# Reshaping a nanobody against bacteriophage Gp15

The target was a bacteriophage Gp15 protein from Lachnospiraceae, or possibly one domain of it. The site was a largely helical surface, where leucine, isoleucine and methionine side chains lay among polar and charged neighbours.

Target sequence: MNANIILNRLPDRVEIGGKEYQIRSDFRTSILFEAMIRSTLNDKEKLIQMLHMYYPVIPQETGEAIKKAVWFYNCGREPQKEQCEKNHTKQEFKRHKTSYSFEQDAPYIYADFLREYKINLRRIESEELHWWEFNALFDSLSENSKIKKIMYWRTCDTAGMSRKEVQRINELRKYYKLEDELSCSAKISLAQRNQRMKDYVQKRFQEVNRRVET

Starting nanobody (VHH): QVQLVESGGGVVQTGDSLMLSCTVSGHTSSVKYAGWFRQTPRKQREFVAAIYTTDGSTIYGNSVKGRFTVSRDNAKNMVYLRMNSLKPEDTAVYFCAVAIPSYGLVIFPQGYNYWGQGTQVTVSS

A model of the two together, with the target as the first chain:
Amino acid sequence: MNANIILNRLPDRVEIGGKEYQIRSDFRTSILFEAMIRSTLNDKEKLIQMLHMYYPVIPQETGEAIKKAVWFYNCGREPQKEQCEKNHTKQEFKRHKTSYSFEQDAPYIYADFLREYKINLRRIESEELHWWEFNALFDSLSENSKIKKIMYWRTCDTAGMSRKEVQRINELRKYYKLEDELSCSAKISLAQRNQRMKDYVQKRFQEVNRRVET
Amino acid sequence: QVQLVESGGGVVQTGDSLMLSCTVSGHTSSVKYAGWFRQTPRKQREFVAAIYTTDGSTIYGNSVKGRFTVSRDNAKNMVYLRMNSLKPEDTAVYFCAVAIPSYGLVIFPQGYNYWGQGTQVTVSS
């Protein structure tokens, strides 16, 4: 059941093994969870961190607790495994899987929320903004918001654009490039990871020099 | 209020072992996890290891996995870092830190509320 955010109480508890457990519903917990998932921790360590992040009292049924934390993070959507036909489109979805980072894009997201909603994300008291509320507001930011423009530039299909416009999009993609593409980090070789780190360092050095010159 | 004091630092040779201790005092019942960080001049603090008070789960930084062990003694309010197979790259000031009702990440310094003063570890080549 998807929550009707207007009519239903947003969840701050989950039922596991016939008992109720508090789940941390503040939007900041889930933002930090995304940062944790993108970290270099191994899968077991990520599960340990997830349980401690979401549950003040960790349920004994850790498998069900993991499922409920994932359900909560996905705003109440249950993941469903699908068979063979999705394998053909899976590669295309992976190419556009991540278009923003709450860590790298934080200044744009902060400014956009303040501009469009008059919400100061740095001034929100504990538990005053539920993760599902934040996610709905983030998804509803206008096309003209800075973060939505950046997401568009990172992912847009340039087919049918003029040569000049494609060149401009490529320049914007270089400038706003996500510095840590975690969806591929566990699958790439050590040499590729080292090269990505060198590119990351070089980009940040160029950004600092550009600010000093301007 | 919580206070932390590190001890056990010193000068050792490559390949040696060393154990750091962190005494945690004050309102220690609120501590959710404890961690070790290290810092060299001009660098940000690097995550070394962390341990949760509730179930003893541990998390390690990639550069120390398999060599370092974090542990705790609840009765004594002590947190330990045993460092084996030390390398010159392990030379740093080591800090103990604790978190009190936090949902932060153990790997980030921002996830910790209280910090010790640090203890120097120097590994000679």
């Amino acid at each position: 059941m998807n929550a009707n955010i207007i009519l239903n109480r947003l969840p701050d508890r989950v039922e596991i093994g016939g008992k109720e457990y508090q789940i941390r519903s503040d939007f900041r917990t889930s933002i930090l969870f995304e940062a944790m998932i993108r970290s270099t921790l191994n899968d077991k360590e990520k599960l340990i961190q997830m349980l401690h992040m979401y549950y003040p009292v960790i349920p004994q049924e850790t498998g069900e607790a993991i499922k409920k934390a994932v359900w909560f993070y996905n705003c109440g959507r249950e993941p469903q495994k699908e068979q063979c036909e999705k394998n053909h489109t899976k590669q295309e979805f992976k190419r556009h899987k991540t278009s923003y980072s709450f860590e790298q894009d934080a200044p744009y997201i902060y400014a956009d929320f303040l501009r469009e909603y008059k919400i100061n994300l740095r001034r929100i008291e504990s538990e005053e903004l539920h993760w599902w509320e934040f996610n709905a507001l983030f998804d509803s930011l206008s096309e003209n918001s800075k973060i939505k423009k950046i997401m568009y530039w990172r992912t847009c299909d340039t087919a049918g654009m003029s040569r000049k416009e494609v060149q401009r999009i490529n320049e914007l993609r270089k400038y706003y490039k996500l510095e840590d593409e975690l969806s591929c980090s566990a699958k790439i070789s050590l040499a590729q990871r080292n090269q990505r780190m060198k590119d990351y360092v070089q980009k940040r050095f160029q950004e600092v020099n550009r600010r000093v010159e301007t | 209020q919580v206070q932390l004091v590190e001890s056990g630092g010193g000068v050792v040779q490559t390949g040696d072992s060393l154990m750091l201790s962190c005494t945690v005092s004050g309102h220690t019942s609120s501590v959710k996890y404890a961690g070790w960080f290290r810092q060299t001049p001009r660098k940000q603090r690097e995550f070394v290891a962390a341990i949760y008070t509730t179930d003893g789960s541990t998390i390690y930084g990639n550069s120390v996995k398999g060599r370092f062990t974090v542990s705790r003694d609840n009765a004594k309010n002590m947190v330990y870092l045993r460092m084996n197979s030390l390398k010159p790259e392990d030379t740093a000031v080591y800090f103990c830190a604790v978190a009190i009702p936090s949902y932060g990440l153990v790997i980030f310094p921002q996830g910790y509320n209280y910090w010790g003063q640090g203890t120097q570890v120097t590994v000679s080549s």

All structures and binding effects described here were computed, not measured. Residues are numbered sequentially along each chain, without an antibody numbering scheme.

The target's helices supplied Arg28, Thr29, Leu32, Ala35, Met36, Glu45, Ile48, Gln49, His52 and Met53, while its loops added Arg24, Asp26 and Ser39 through Asn42. The nanobody met this surface with its CDR2 and CDR3 loops and the framework residues Asn62 and Lys65. Each variant carried one replacement and was compared with the parent, meaning the best design up to that point.

1. Tyrosine 103 to arginine changed a CDR3 residue that rested against the target's Arg24, Arg28 and Leu32. The variant ranked far worse than the parent. It could not be placed reliably on the target, perhaps because an aromatic ring had given way to a positive charge beside the target's arginines.

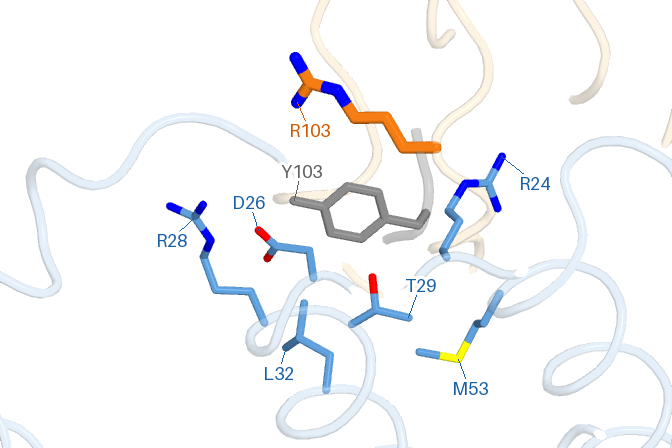
Tyrosine 103 to arginine, with the old side chain in gray, the new one in orange, and target residues including Arg24, Arg28 and Leu32 in blue. Only one of the repeated predictions is pictured each time, with dashes for its possible hydrogen bonds; only those that persist from model to model count as bonds in the text.

2. Aspartate 55 to valine, in CDR2, replaced a side chain that formed a hydrogen bond with the target's His52. Predicted binding was much weaker, and no dependable model of the complex emerged. Valine's side chain cannot form hydrogen bonds, which may account for part of the loss.

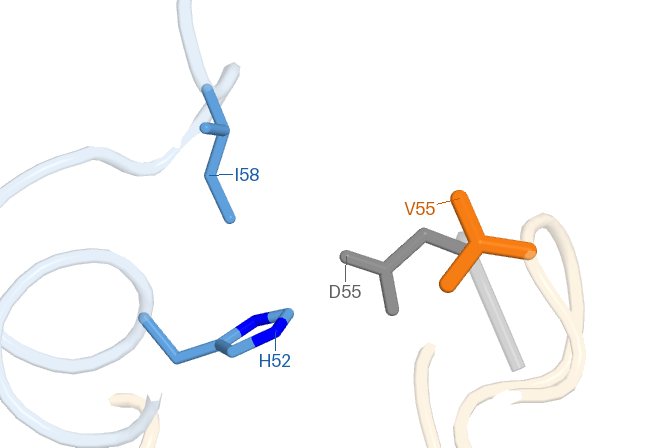
Aspartate 55 to valine, beside the target's His52 and Ile58.

3. Isoleucine 59 to valine shortened a CDR2 residue lying against the target's Leu41, Glu45 and Ile48. The predicted effect was about neutral, so the parent was kept. Valine still reached Leu41 and Glu45 but not Ile48. Elsewhere, the binder's Asn62 settled against target Thr40, and its Ile107 gained contact with target Met36 and a backbone hydrogen bond to Gln49. These gains may have offset the missing carbon.

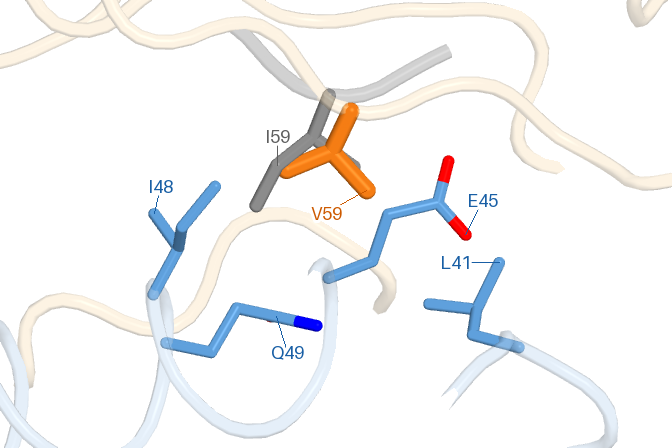
Isoleucine 59 to valine, among the target's Leu41, Glu45, Ile48 and Gln49.

4. Valine 106 to histidine altered a CDR3 residue that leaned on the target's Gln49 and bonded to it through the backbone. This replacement was predicted to destabilize the complex severely. The binding geometry was uncertain, but a larger, more polar ring may have kept the loop from approaching Gln49.

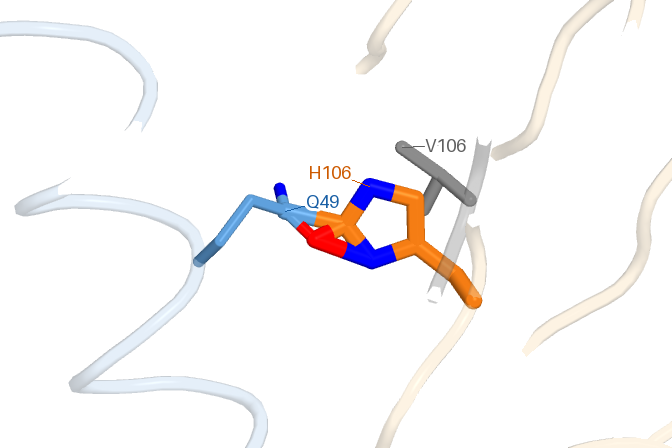
Valine 106 to histidine, next to the target's Gln49.

5. Threonine 54 to proline changed a CDR2 residue that only grazed the target's His52. The variant was expected to be a much weaker binder and had no trustworthy bound structure. So slight a contact did not explain the result. Proline restricts the backbone and lacks an amide hydrogen, so it may have distorted the loop.

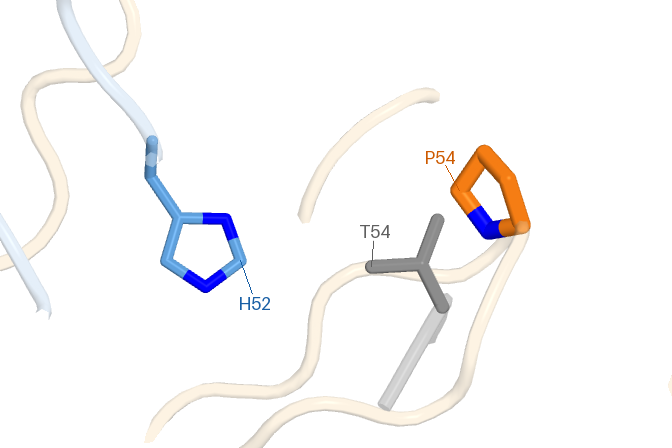
Threonine 54 to proline, near the target's His52.

6. Tyrosine 103 to threonine put a small polar residue where the CDR3 ring had met the target's Arg24, Arg28 and Leu32. The predicted effect was strongly negative, with the nanobody's placement left in doubt. Threonine added no charge, which suggested that losing the ring's broad surface was costly in itself.

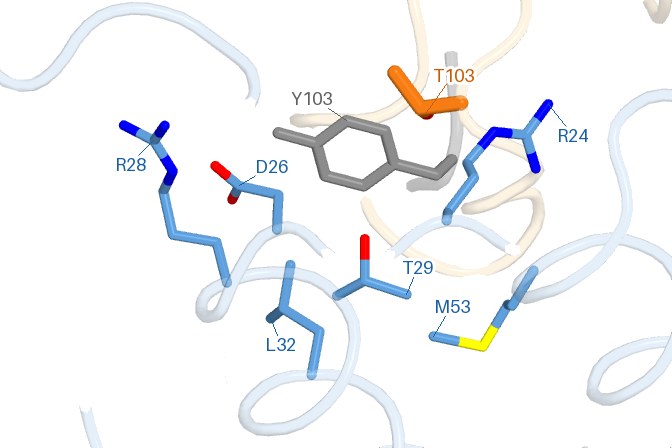
Tyrosine 103 to threonine, with target residues including Arg24, Arg28 and Leu32.

7. Leucine 105 to arginine replaced the CDR3 side chain nestled among the target's Leu32, Ala35, Met36, Gln49 and Met53. Predicted binding weakened sharply, and new contacts could not be assigned with confidence. This mostly nonpolar patch probably offered little to compensate for stripping water from a charged group.

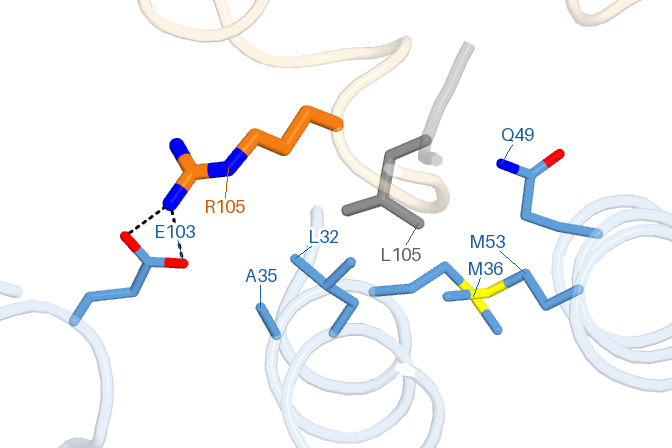
Leucine 105 to arginine, with target residues including Leu32, Ala35, Met36 and Met53.

8. Isoleucine 107 to valine trimmed a CDR3 residue that touched the target's Leu41. The variant ranked far worse, with no convincing bound arrangement. Valine may have been too short to reach Leu41, although that contact alone hardly explained so large an effect. The same replacement had been tolerated at binder position 59, showing how much the setting mattered.

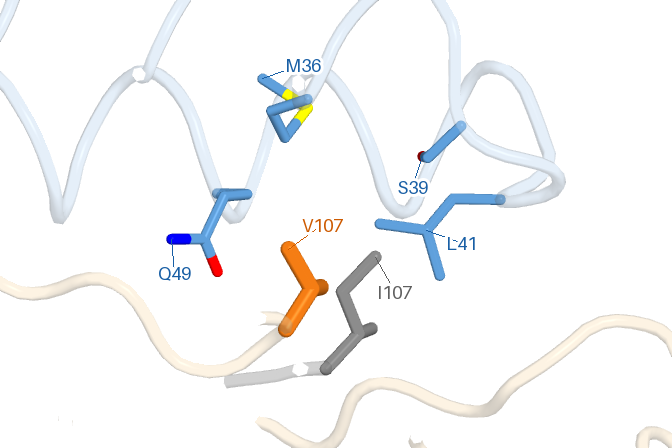
Isoleucine 107 to valine, beside the target's Met36, Ser39, Leu41 and Gln49.

9. Aspartate 55 to serine exchanged the CDR2 carboxylate bonded to the target's His52 for a hydroxyl. This was predicted to destabilize the complex greatly, and the model gave no firm orientation. Serine can form hydrogen bonds but is shorter and neutral, so aspartate's reach or charge probably mattered beyond mere polarity.

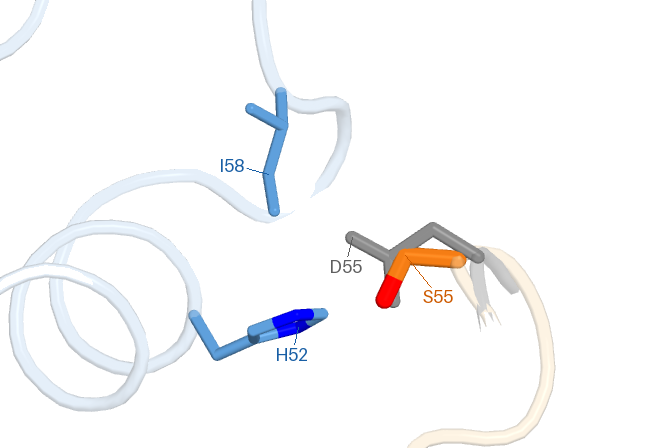
Aspartate 55 to serine, with the variant overlaid on the parent's pose near the target's His52 and Ile58.

10. Isoleucine 59 to serine placed a small polar group at the CDR2 position that contacted the target's Leu41, Glu45 and Ile48. The result was expected to be a far weaker binder. Its interface could not be modelled reliably. Unlike valine, serine presumably left too little nonpolar surface to cover Leu41.

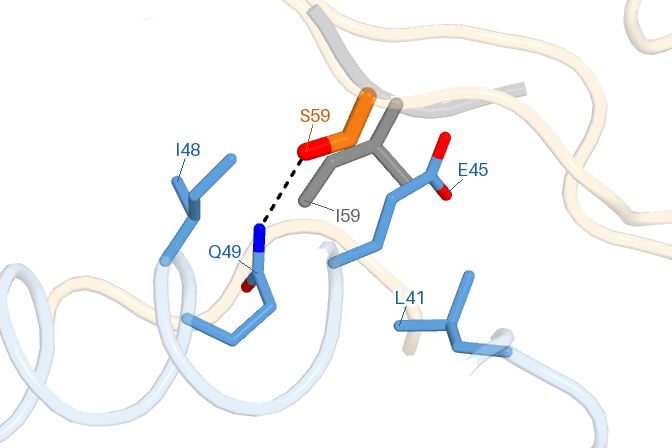
Isoleucine 59 to serine, with the target's Leu41, Glu45, Ile48 and Gln49.

11. Tyrosine 103 to leucine swapped the CDR3 ring lying along the target's Arg24, Arg28 and Leu32 for a branched hydrocarbon. Predicted binding was far weaker, and the bound position was unresolved. Hydrophobicity alone seemed insufficient. Tyrosine's flat face, which can stack against arginine, or its hydroxyl may have been the missing feature.

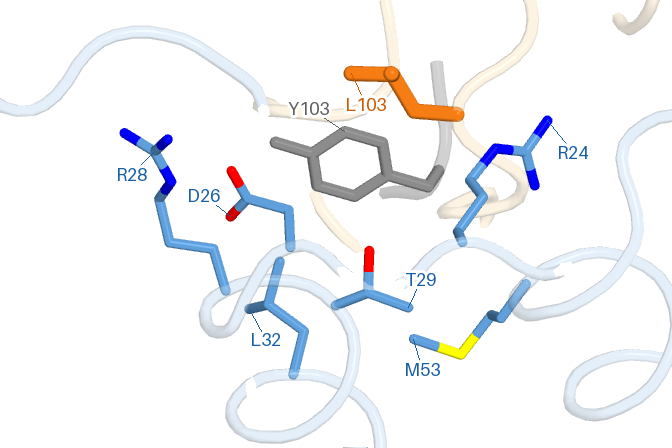
Tyrosine 103 to leucine, near target residues including Arg24, Arg28, Thr29 and Leu32.

12. Aspartate 55 to tyrosine brought a large aromatic residue to the CDR2 position that hydrogen-bonded with the target's His52. The variant ranked much worse and yielded no credible complex. Bulk may have contributed, but the simplest explanation was what it shared with valine and serine: the loss of the carboxylate.

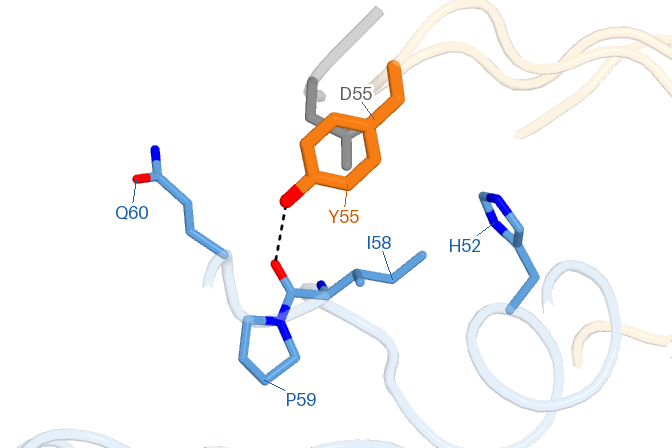
Aspartate 55 to tyrosine, beside the target's His52, Ile58, Pro59 and Gln60.

13. Isoleucine 59 to tyrosine enlarged the CDR2 side chain that sat against the target's Leu41, Glu45 and Ile48. The predicted effect was large and negative. With no secure placement, crowding could only be inferred, but the position appeared to suit a compact nonpolar group better than a long ring with a polar tip.

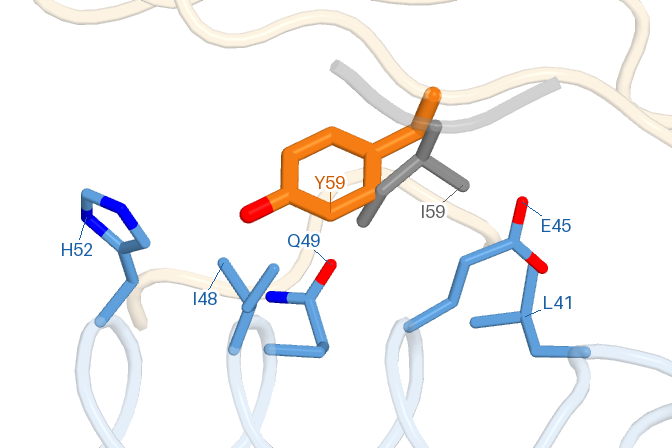
Isoleucine 59 to tyrosine, among the target's Leu41, Glu45, Ile48, Gln49 and His52.

14. Tyrosine 52 to phenylalanine removed the hydroxyl from a CDR2 residue that lay against the target's Ile48 and His52 and hydrogen-bonded to its Gln49. Predicted binding was much stronger, and the variant became the parent. The ring stayed on His52 but lost the Ile48 contact and the hydrogen bond. Target Gln49 now packed against the binder's Ile59 instead of its Val106. These contacts did not by themselves explain the gain. Possibly the hydroxyl had cost more to bury than its bond repaid, or its removal let Gln49 settle more comfortably.

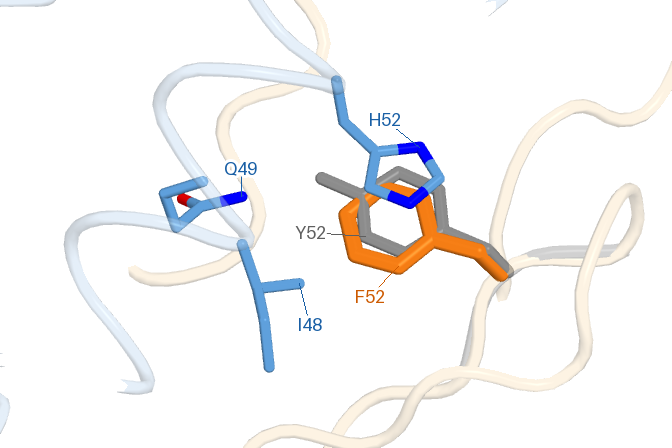
Tyrosine 52 to phenylalanine, with the earlier binder overlaid on the new pose beside the target's Ile48, Gln49 and His52.

15. Leucine 105 to isoleucine moved the branch point of a CDR3 side chain that, in this parent, touched the target's Leu32, Met36 and Met53. The variant ranked better, so Ile105 was carried forward with Phe52. Isoleucine kept the methionines and gave up Leu32. The binder's Phe52 now reached target Ile48, its Ile107 met target Met36, and its Ser102 made a backbone hydrogen bond to target Arg24. Meanwhile, the binder's Ile59 left target Glu45 and Ile48, and its Asn62 lost a hydrogen bond to the backbone of target Thr40. Branching nearer the backbone may have reseated CDR3 while preserving its nonpolar fit.

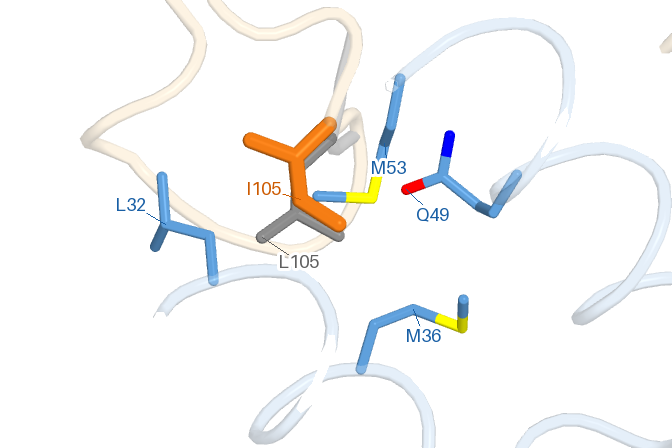
Leucine 105 to isoleucine, among the target's Leu32, Met36, Gln49 and Met53.

16. Phenylalanine 52 to glutamine put a flexible amide in place of the CDR2 ring resting on the target's Ile48 and His52. This replacement was predicted to destabilize the complex markedly and was not kept. Glutamine only brushed His52, and the hydrogen bonds from binder Asp55 to target His52 and from binder Asn62 to target Thr40 disappeared. The ring had probably both supplied packing surface and held neighbouring contacts in register.

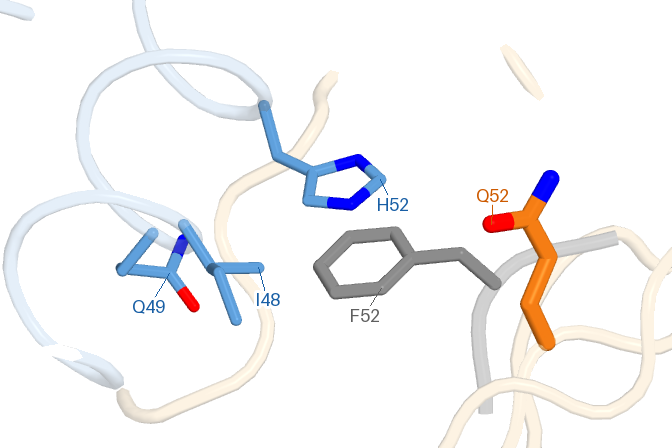
Phenylalanine 52 to glutamine, next to the target's Ile48, Gln49 and His52.

17. Isoleucine 59 to threonine changed the CDR2 residue that by then contacted the target's Leu41 and Gln49. The variant was expected to be a weaker binder, and the parent stayed. Threonine made only glancing contact with Leu41, and the binder's Phe52 no longer packed against target Ile48. Threonine resembles valine in shape, so its polarity was the likely cause, although valine had been tested in a different parent.

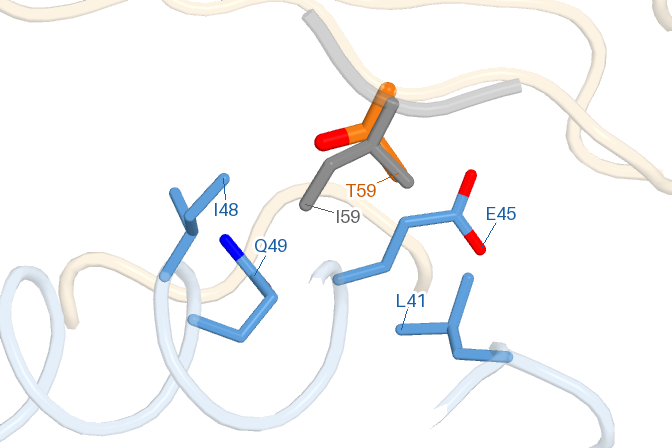
Isoleucine 59 to threonine, beside the target's Leu41, Glu45, Ile48 and Gln49.

18. Isoleucine 105 to threonine shortened the CDR3 side chain lying on the target's Met36 and Met53 and gave it a hydroxyl. Predicted binding was much weaker, with no reliable arrangement of the two proteins. Both residues branch next to the backbone, so branching alone seemed inadequate. As the arginine variant had suggested, the methionines probably needed a sizeable nonpolar partner.

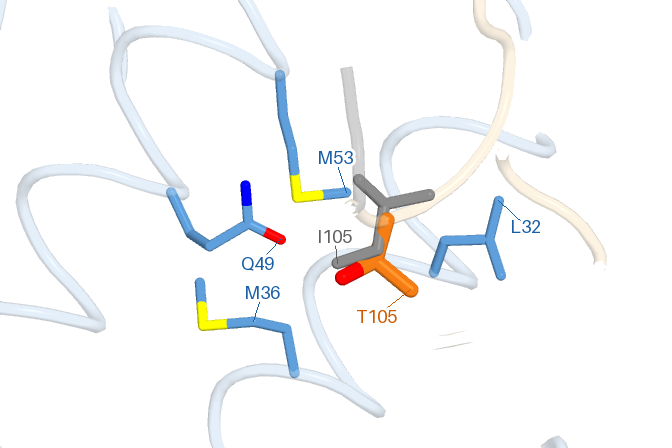
Isoleucine 105 to threonine, with the variant overlaid on the parent's pose near the target's Leu32, Met36, Gln49 and Met53.

The best design overall was variant 15, which combined tyrosine 52 to phenylalanine with leucine 105 to isoleucine. It ranked far better than the starting nanobody, and its interface was predicted with confidence.

Final sequence: QVQLVESGGGVVQTGDSLMLSCTVSGHTSSVKYAGWFRQTPRKQREFVAAIFTTDGSTIYGNSVKGRFTVSRDNAKNMVYLRMNSLKPEDTAVYFCAVAIPSYGIVIFPQGYNYWGQGTQVTVSS

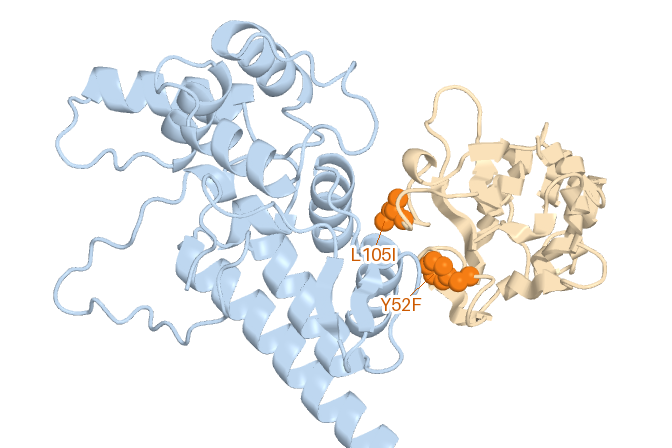
The whole final complex, with the target in pale blue, the binder in pale orange, and the binder's changed side chains, Phe52 and Ile105, as orange spheres.

For this target, the predictions favored closely fitted nonpolar side chains bordered by specific polar contacts. In CDR3, that meant isoleucine at 105 against the target's Met36 and Met53, isoleucine at 107 against its Met36 and Leu41, and tyrosine at 103 along its Arg28, Thr29 and Leu32. The backbone of binder Gly104 and Val106 bonded to target Gln49, and that of Ser102 to target Arg24.

In CDR2, the predictions favored phenylalanine at 52 against the target's Ile48 and His52, aspartate at 55 to bond with that histidine, and a compact hydrophobic residue at 59 beside target Leu41. Binder Phe108 covered target Ala35 and Met36, binder Asn62 bonded to target Thr40, and binder Lys65 formed a salt bridge with target Glu45, but these positions were never varied.

On the binder, the predictions argued against charged or polar side chains at 105, polar or bulky ones at 59, histidine at 106 and proline at 54. They also disfavored giving up the rings at 52 and 103, the carboxylate at 55, or even one carbon at 107.